# Nanobody replacements against a bacterial DUF7718 domain-containing protein

The binder covers a target surface made of β-strands and a neighbouring helix, where aromatic and aliphatic side chains lie among charged and polar ones. The target is a bacterial DUF7718 domain-containing protein, and the binder is a nanobody.

Target sequence: MRTVEFRRLLDDENALRVRFGLESGQVVEFVVQLECIFENRWVAVIRYDTAHGFAHCDRLHPYEPTLKTRIETRNYNEALTVALNDLGTHWQDYRNRYERWLNQR

Starting nanobody: EVQLVESGGGLVQAGGSLRLSCAASGSISGISLMGWYRQAPGKQRVVVASILGGDTLEYSNSVKGRFTISRDNAKNTVYLQMNSLKPEDTAVYYCWLISDSSDSYWGQGTQVTVSS

Computed backbone of the complex, before any changes:
Amino acid sequence: MRTVEFRRLLDDENALRVRFGLESGQVVEFVVQLECIFENRWVAVIRYDTAHGFAHCDRLHPYEPTLKTRIETRNYNEALTVALNDLGTHWQDYRNRYERWLNQR
Amino acid sequence: EVQLVESGGGLVQAGGSLRLSCAASGSISGISLMGWYRQAPGKQRVVVASILGGDTLEYSNSVKGRFTISRDNAKNTVYLQMNSLKPEDTAVYYCWLISDSSDSYWGQGTQVTVSS
Repeated sequence: MRTVEFRRLLDDENALRVRFGLESGQVVEFVVQLECIFENRWVAVIRYDTAHGFAHCDRLHPYEPTLKTRIETRNYNEALTVALNDLGTHWQDYRNRYERWLNQR
Repeated sequence: EVQLVESGGGLVQAGGSLRLSCAASGSISGISLMGWYRQAPGKQRVVVASILGGDTLEYSNSVKGRFTISRDNAKNTVYLQMNSLKPEDTAVYYCWLISDSSDSYWGQGTQVTVSS
């Protein structure tokens, strides 16, 4: 298995953490995680991964249990590209949602 | 060591087409993931299209059906064919890639301006 891993800053307070494993050109596992700074620390906000043997999206919440949603694609190659596109496009909306939840306490 | 050079930007009227190219210079160990991002004036840099390996493609909803990402079989050049251009597509377009050894590279950007 060949592993590709990188962290990409979206701006000074927001980043994607990405790791994926390849076997014969096929993705066999991945993690794509949005991390945002709140109160001077990096906090995971939303994550796509293949833990538990299927692709899913974890909605992370500061005070409630994680909501896990299955991602239906033909293979993990497609799931990984969907995840990268979703978080690369909508990360500000996800950050803002998490921040509103933090402030409801 | 490795530089990405975008070309093909310019001024075009709405409804027109442009083809962007991104060529990698220098030694690169292969390309695992590549894409195009854009940054409109006053906005954040956002993904437009990506390609994993040679054949797994994804597009943002705003460009789906109008833009096509592709790569050269030698894996050192990526293209973005942009059709049915709209003024909303006006932005600096950046090429981005991740090598097989996990190195990340950005191009310097190429301006695309779509007039009404």

All structures and outcomes here come from computational prediction, and real binding may differ. Residues are numbered sequentially along each chain, not by an antibody scheme. Each step makes one replacement in the baseline, the best design so far.

## Step 1: Ser32 to Ile

Replacing Ser32 with Ile in the binder's CDR1 scores below the baseline. The serine hydrogen-bonds to target Arg2, which isoleucine's side chain cannot do. The variant has no reliable predicted placement, so blaming that lost bond is an inference.

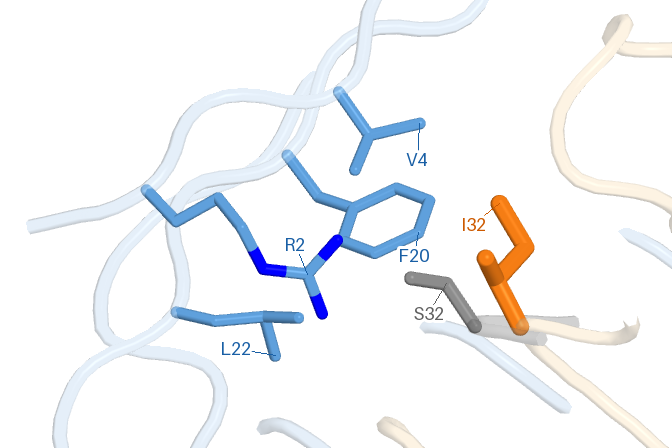
Ser32 to Ile near target Arg2 and Val4, with the old side chain gray, the new one orange and target residues blue. Throughout, dashed lines are the polar contacts of just the one model drawn; some don't hold up in repeat predictions, and the text doesn't count them.

## Step 2: Leu33 to Ile

Changing Leu33 to Ile, also in CDR1, is predicted to weaken binding. Leucine rests against target Phe6 and Leu84, whereas the variant's position is uncertain. Isoleucine is similarly hydrophobic but branches nearer the backbone, so shape may matter here.

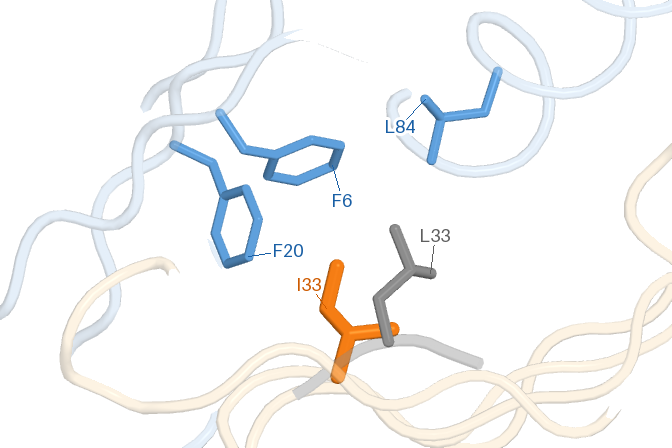
Leu33 to Ile, with target Phe6, Phe20 and Leu84.

## Step 3: Ile98 to Leu

For Ile98 to Leu in CDR3, the predicted effect is negative. Isoleucine contacts target Phe6, and with leucine no dependable complex emerges. Moving the branch outward may spoil the fit against the strand.

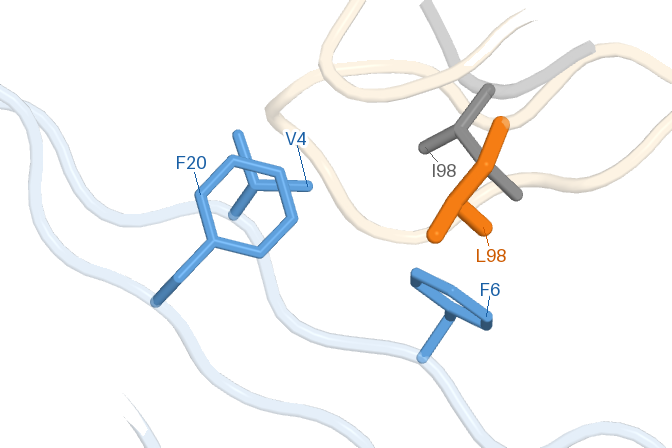
Ile98 to Leu overlaid on the baseline pose, with target Val4 and Phe6.

## Step 4: Thr56 to Lys

Thr56 to Lys in CDR2 is expected to give a weaker binder. Threonine lies against target Asn77 and Glu78. Lysine could in principle pair with that glutamate, but the arrangement is too uncertain to show this, and the long side chain may fit poorly.

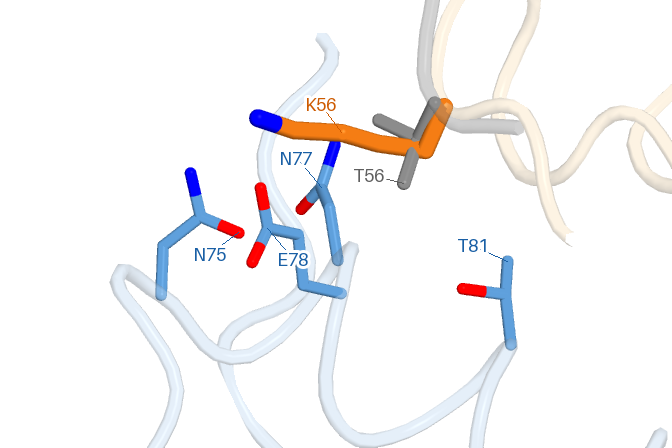
Thr56 to Lys overlaid on the baseline pose, with target Asn77 and Glu78.

## Step 5: Leu57 to Arg

With Leu57 changed to Arg in CDR2, the design scores about level with the baseline, which is retained. Leucine only grazes target Thr81 and arginine makes no lasting contact, so little seems at stake in this pose. Elsewhere, binder Ser102 picks up target Val4.

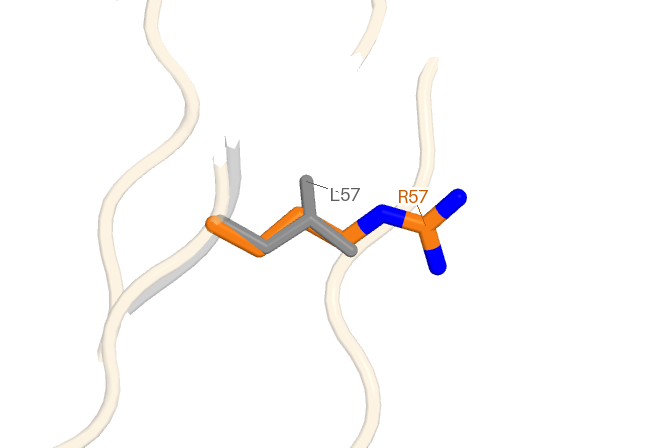
Leu57 to Arg, with no target residue close enough to draw.

## Step 6: Asp100 to Tyr

Asp100 to Tyr in CDR3 is predicted to diminish binding. Aspartate lies against target Arg2 and forms a salt bridge with it. Neutral, bulky tyrosine cannot keep that charge pair, which plausibly explains why the variant docks unconvincingly.

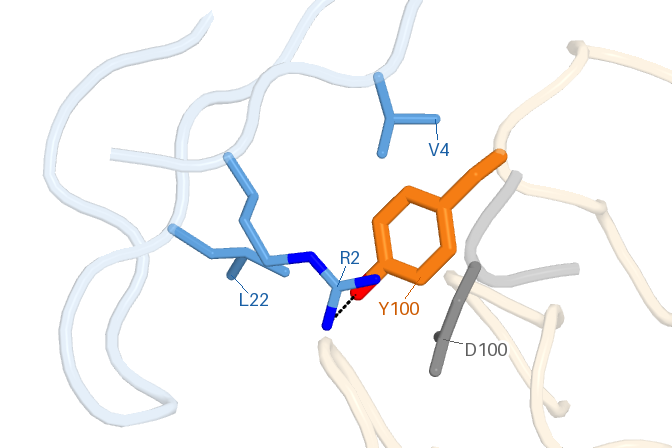
Asp100 to Tyr, with target Arg2, Val4 and Leu22.

## Step 7: Ile98 to Thr

Thr in place of the binder's Ile98 scores below the baseline, and the complex becomes doubtful. Threonine keeps the branch near the backbone but brings a hydroxyl to where isoleucine meets target Phe6. That patch probably prefers a nonpolar partner.

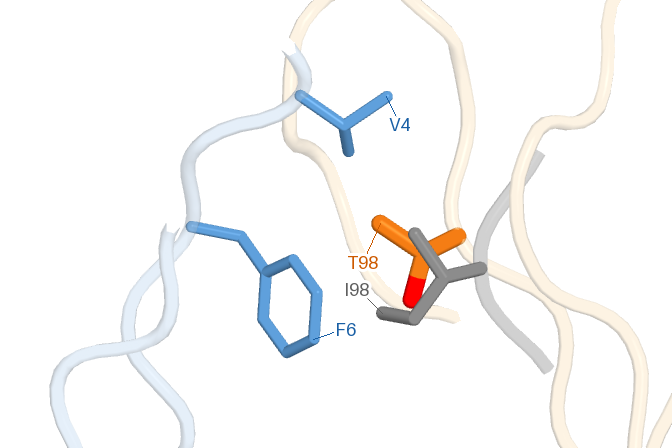
Ile98 to Thr, with target Val4 and Phe6.

## Step 8: Leu52 to Met

The predicted effect of Leu52 to Met in CDR2 is negative. Leucine nestles between strand and helix, touching target Phe20, Asn77, Leu80 and Thr81. The methionine variant cannot be placed with assurance, perhaps because a flexible, unbranched chain fills this space less well.

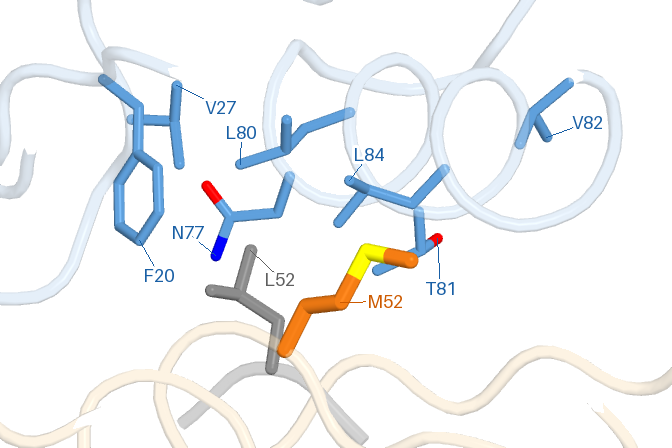
Leu52 to Met overlaid on the baseline pose, with target Phe20, Asn77, Leu80 and Thr81.

## Step 9: Gly53 to Asn

Gly53 to Asn in CDR2 is predicted to strengthen binding greatly and becomes the baseline. Glycine has no persistent contact, and asparagine merely brushes target Arg2 and Gly25, but the whole binder shifts.

Binder Leu52 gains target Leu22, and binder Leu57 gains target Leu80. In the framework, Val47 trades target Asn85 and Gly88 for Arg8, while Gln44 leaves target Trp91. The benefit probably comes from this reseating more than from asparagine's own slight contacts.

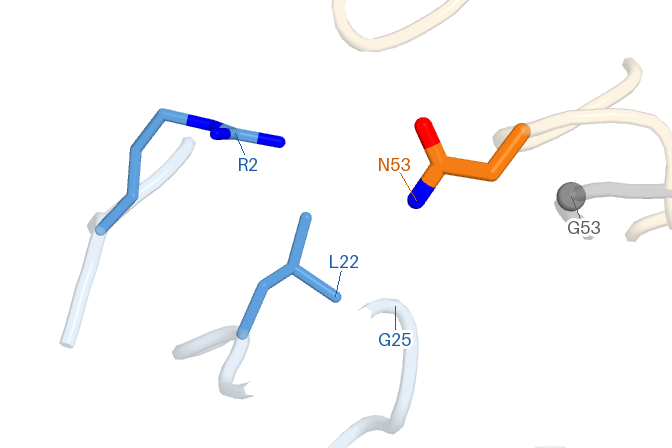
Gly53 to Asn, with target Arg2, Leu22 and Gly25.

## Step 10: Ser32 to Ile

On the Asn53 baseline, Ser32 to Ile scores far lower. The binder's serine still hydrogen-bonds to target Arg2 after the shift, and its replacement again leaves the docking unresolved. A small polar group appears to suit both poses.

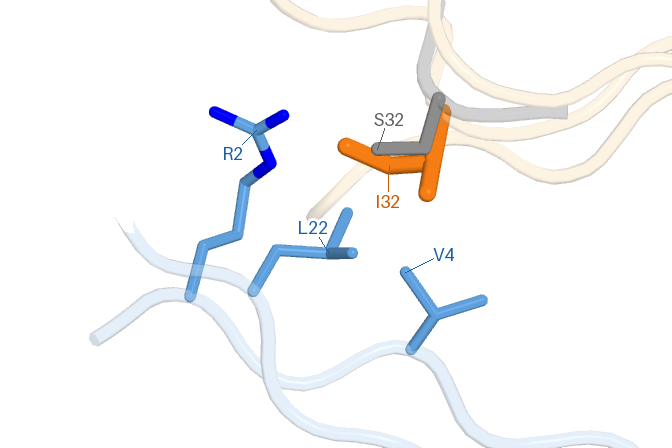
Ser32 to Ile overlaid on the baseline pose, with target Arg2, Val4 and Leu22.

## Step 11: Asp100 to Ser

Changing the binder's Asp100 to Ser is expected to give a much weaker binder. The salt bridge to target Arg2 is no longer possible, and no trustworthy pose results. Since small serine and large tyrosine both fare badly, lost charge is a likelier cause than bulk.

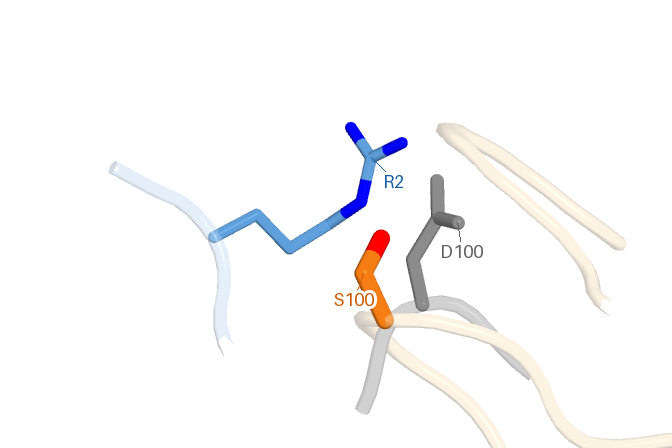
Asp100 to Ser overlaid on the baseline pose, with target Arg2.

## Step 12: Trp96 to Arg

Trp96 to Arg in CDR3 is predicted to diminish binding sharply. Tryptophan's broad ring system covers target Phe6, while the variant finds no clear seat. Arginine removes that aromatic surface and may also bring positive charge unfavorably near target Arg8.

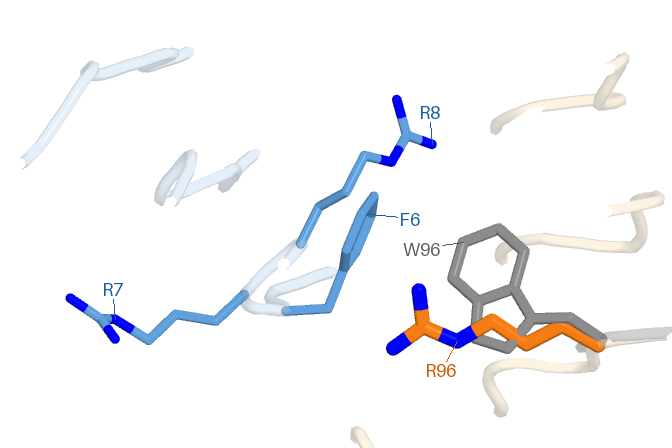
Trp96 to Arg overlaid on the baseline pose, with target Phe6, Arg7 and Arg8.

## Step 13: Ile98 to Val

Replacing the binder's Ile98 with Val is predicted to boost binding, and the change is carried forward. Valine keeps both of isoleucine's current partners, target Val4 and Phe6, and binder Ser32 now reaches Val4 too. One carbon shorter but still nonpolar and β-branched, valine may let the loops settle more snugly.

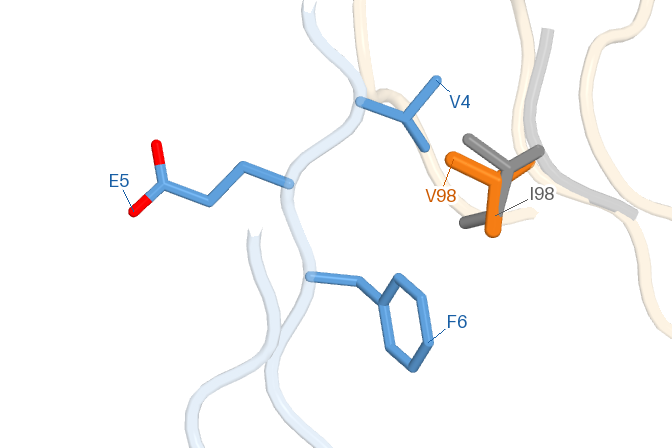
Ile98 to Val, with target Val4, Glu5 and Phe6.

## Step 14: Leu33 to Ile

With Asn53 and Val98 in place, Leu33 to Ile has a strongly negative predicted effect. The binder's leucine now leans on target Phe6 alone, yet the swap still makes the complex uncertain. As in step 2, leucine's shape seems to count.

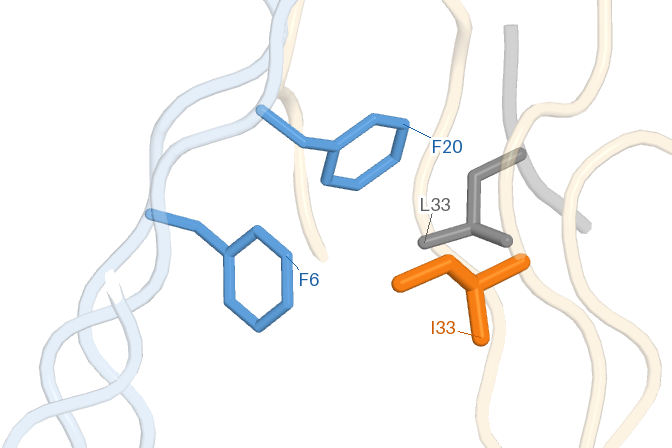
Leu33 to Ile, with target Phe6 and Phe20.

## Step 15: Ser32 to Ile

Ser32 to Ile, made on the Val98 baseline, is predicted to weaken binding considerably. The binder's serine both touches target Val4 and hydrogen-bonds to Arg2, whereas the variant has no well-defined position. Extra hydrophobic bulk near Val4 apparently cannot substitute for the hydroxyl.

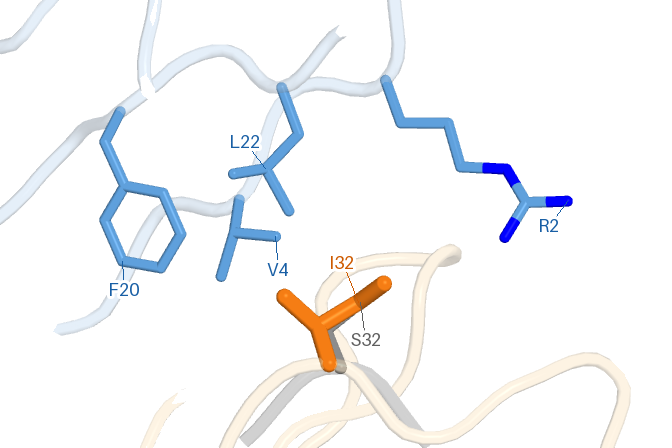
Ser32 to Ile, with target Arg2, Val4, Phe20 and Leu22.

## Step 16: Leu57 to Asn

The binder's Leu57 to Asn replacement scores far below the baseline. Leucine now sits against target Leu80 and Leu84, with a backbone hydrogen bond to Thr81, while asparagine only skims Thr81.

The pose moves. Binder Tyr37 loses its hydrogen bond and packing with target Arg8, and binder Gln44 trades target Asp11 for Trp91. New contacts from binder Ser32 to target Phe20 and binder Leu33 to target Leu84 do not compensate. Position 57 tolerated arginine in step 5, but seems to have become a hydrophobic anchor since the shift in step 9.

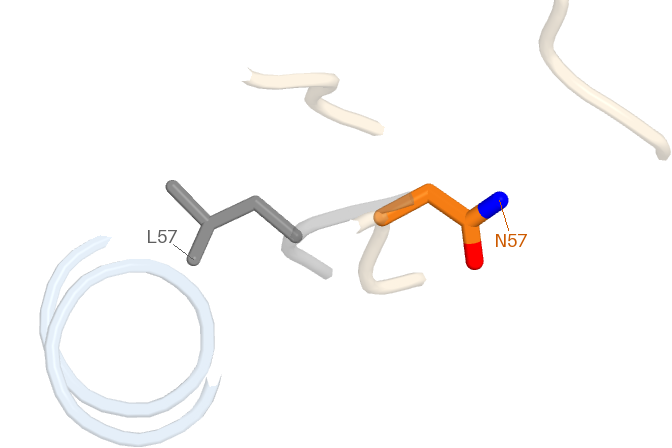
Leu57 to Asn with the old binder overlaid on the new pose, and no target residue close enough to draw.

## Step 17: Val98 to His

His in place of the binder's Val98 is expected to make a far weaker binder. Valine fits against target Val4 and Phe6, and the histidine variant cannot be docked reliably. A larger, polar ring probably suits this patch poorly, in line with the results for leucine and threonine.

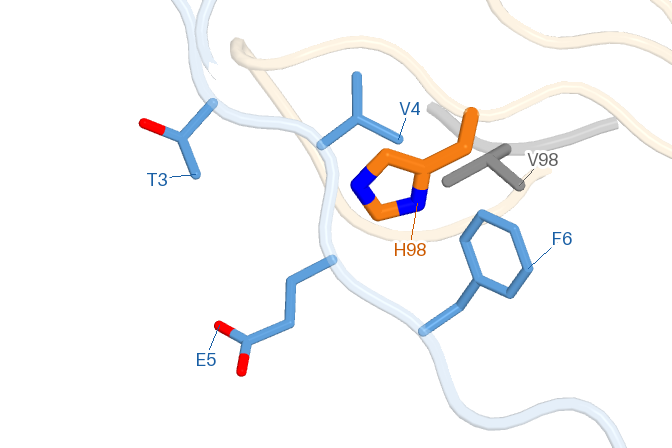
Val98 to His, with target Thr3, Val4, Glu5 and Phe6.

## Step 18: Asp55 to Thr

For Asp55 to Thr in CDR2, the predicted effect is positive, and the replacement is kept. Aspartate has no consistent partner, and threonine makes only glancing contact with target Asn77. Removing a negative charge may help, but the contacts do not explain the gain.

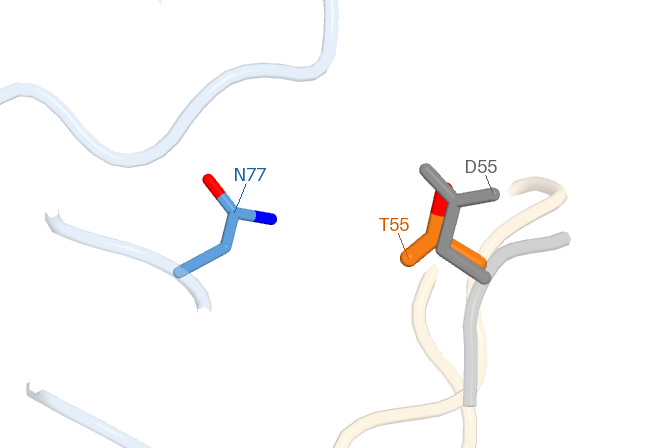
Asp55 to Thr, with target Asn77.

## The resulting design

The best design combines Gly53 to Asn, Ile98 to Val and Asp55 to Thr. It scores far above the starting nanobody, and its interface is predicted with confidence.

Final nanobody: EVQLVESGGGLVQAGGSLRLSCAASGSISGISLMGWYRQAPGKQRVVVASILNGTTLEYSNSVKGRFTISRDNAKNTVYLQMNSLKPEDTAVYYCWLVSDSSDSYWGQGTQVTVSS

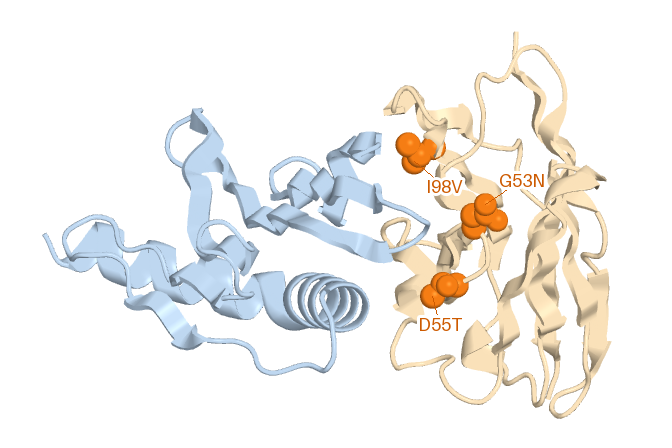
The final complex, with the target pale blue, the binder pale orange and side chains that differ from the start as orange spheres.

## What this target wants

The predictions favor polar partners for target Arg2: a small hydrogen-bonding serine at binder position 32 and a negatively charged aspartate at 100. Target Phe6 is best covered by binder Leu33, aromatic Trp96 and a compact, nonpolar, β-branched residue at 98, preferably valine, which also meets target Val4.

In CDR2, they favor Leu52 against target Phe20 and Leu57 against the helix at Leu80 and Leu84. Asn53 and Thr55 are preferred despite making little direct contact. Binder Tyr37, Val47 and Glu58 surround target Arg8, and binder Ser102 hydrogen-bonds to the backbone of target Thr3 and Glu5, though none of these four binder positions is varied.

Replacements to avoid, by these predictions, include isoleucine at 32, loss of charge at 100, lysine at 56 and polar residues at 96 or 98, along with asparagine at 57 once it lies on the helix. Even conservative hydrophobic swaps need care: Ile33, Met52 and Leu98 all score below their baselines.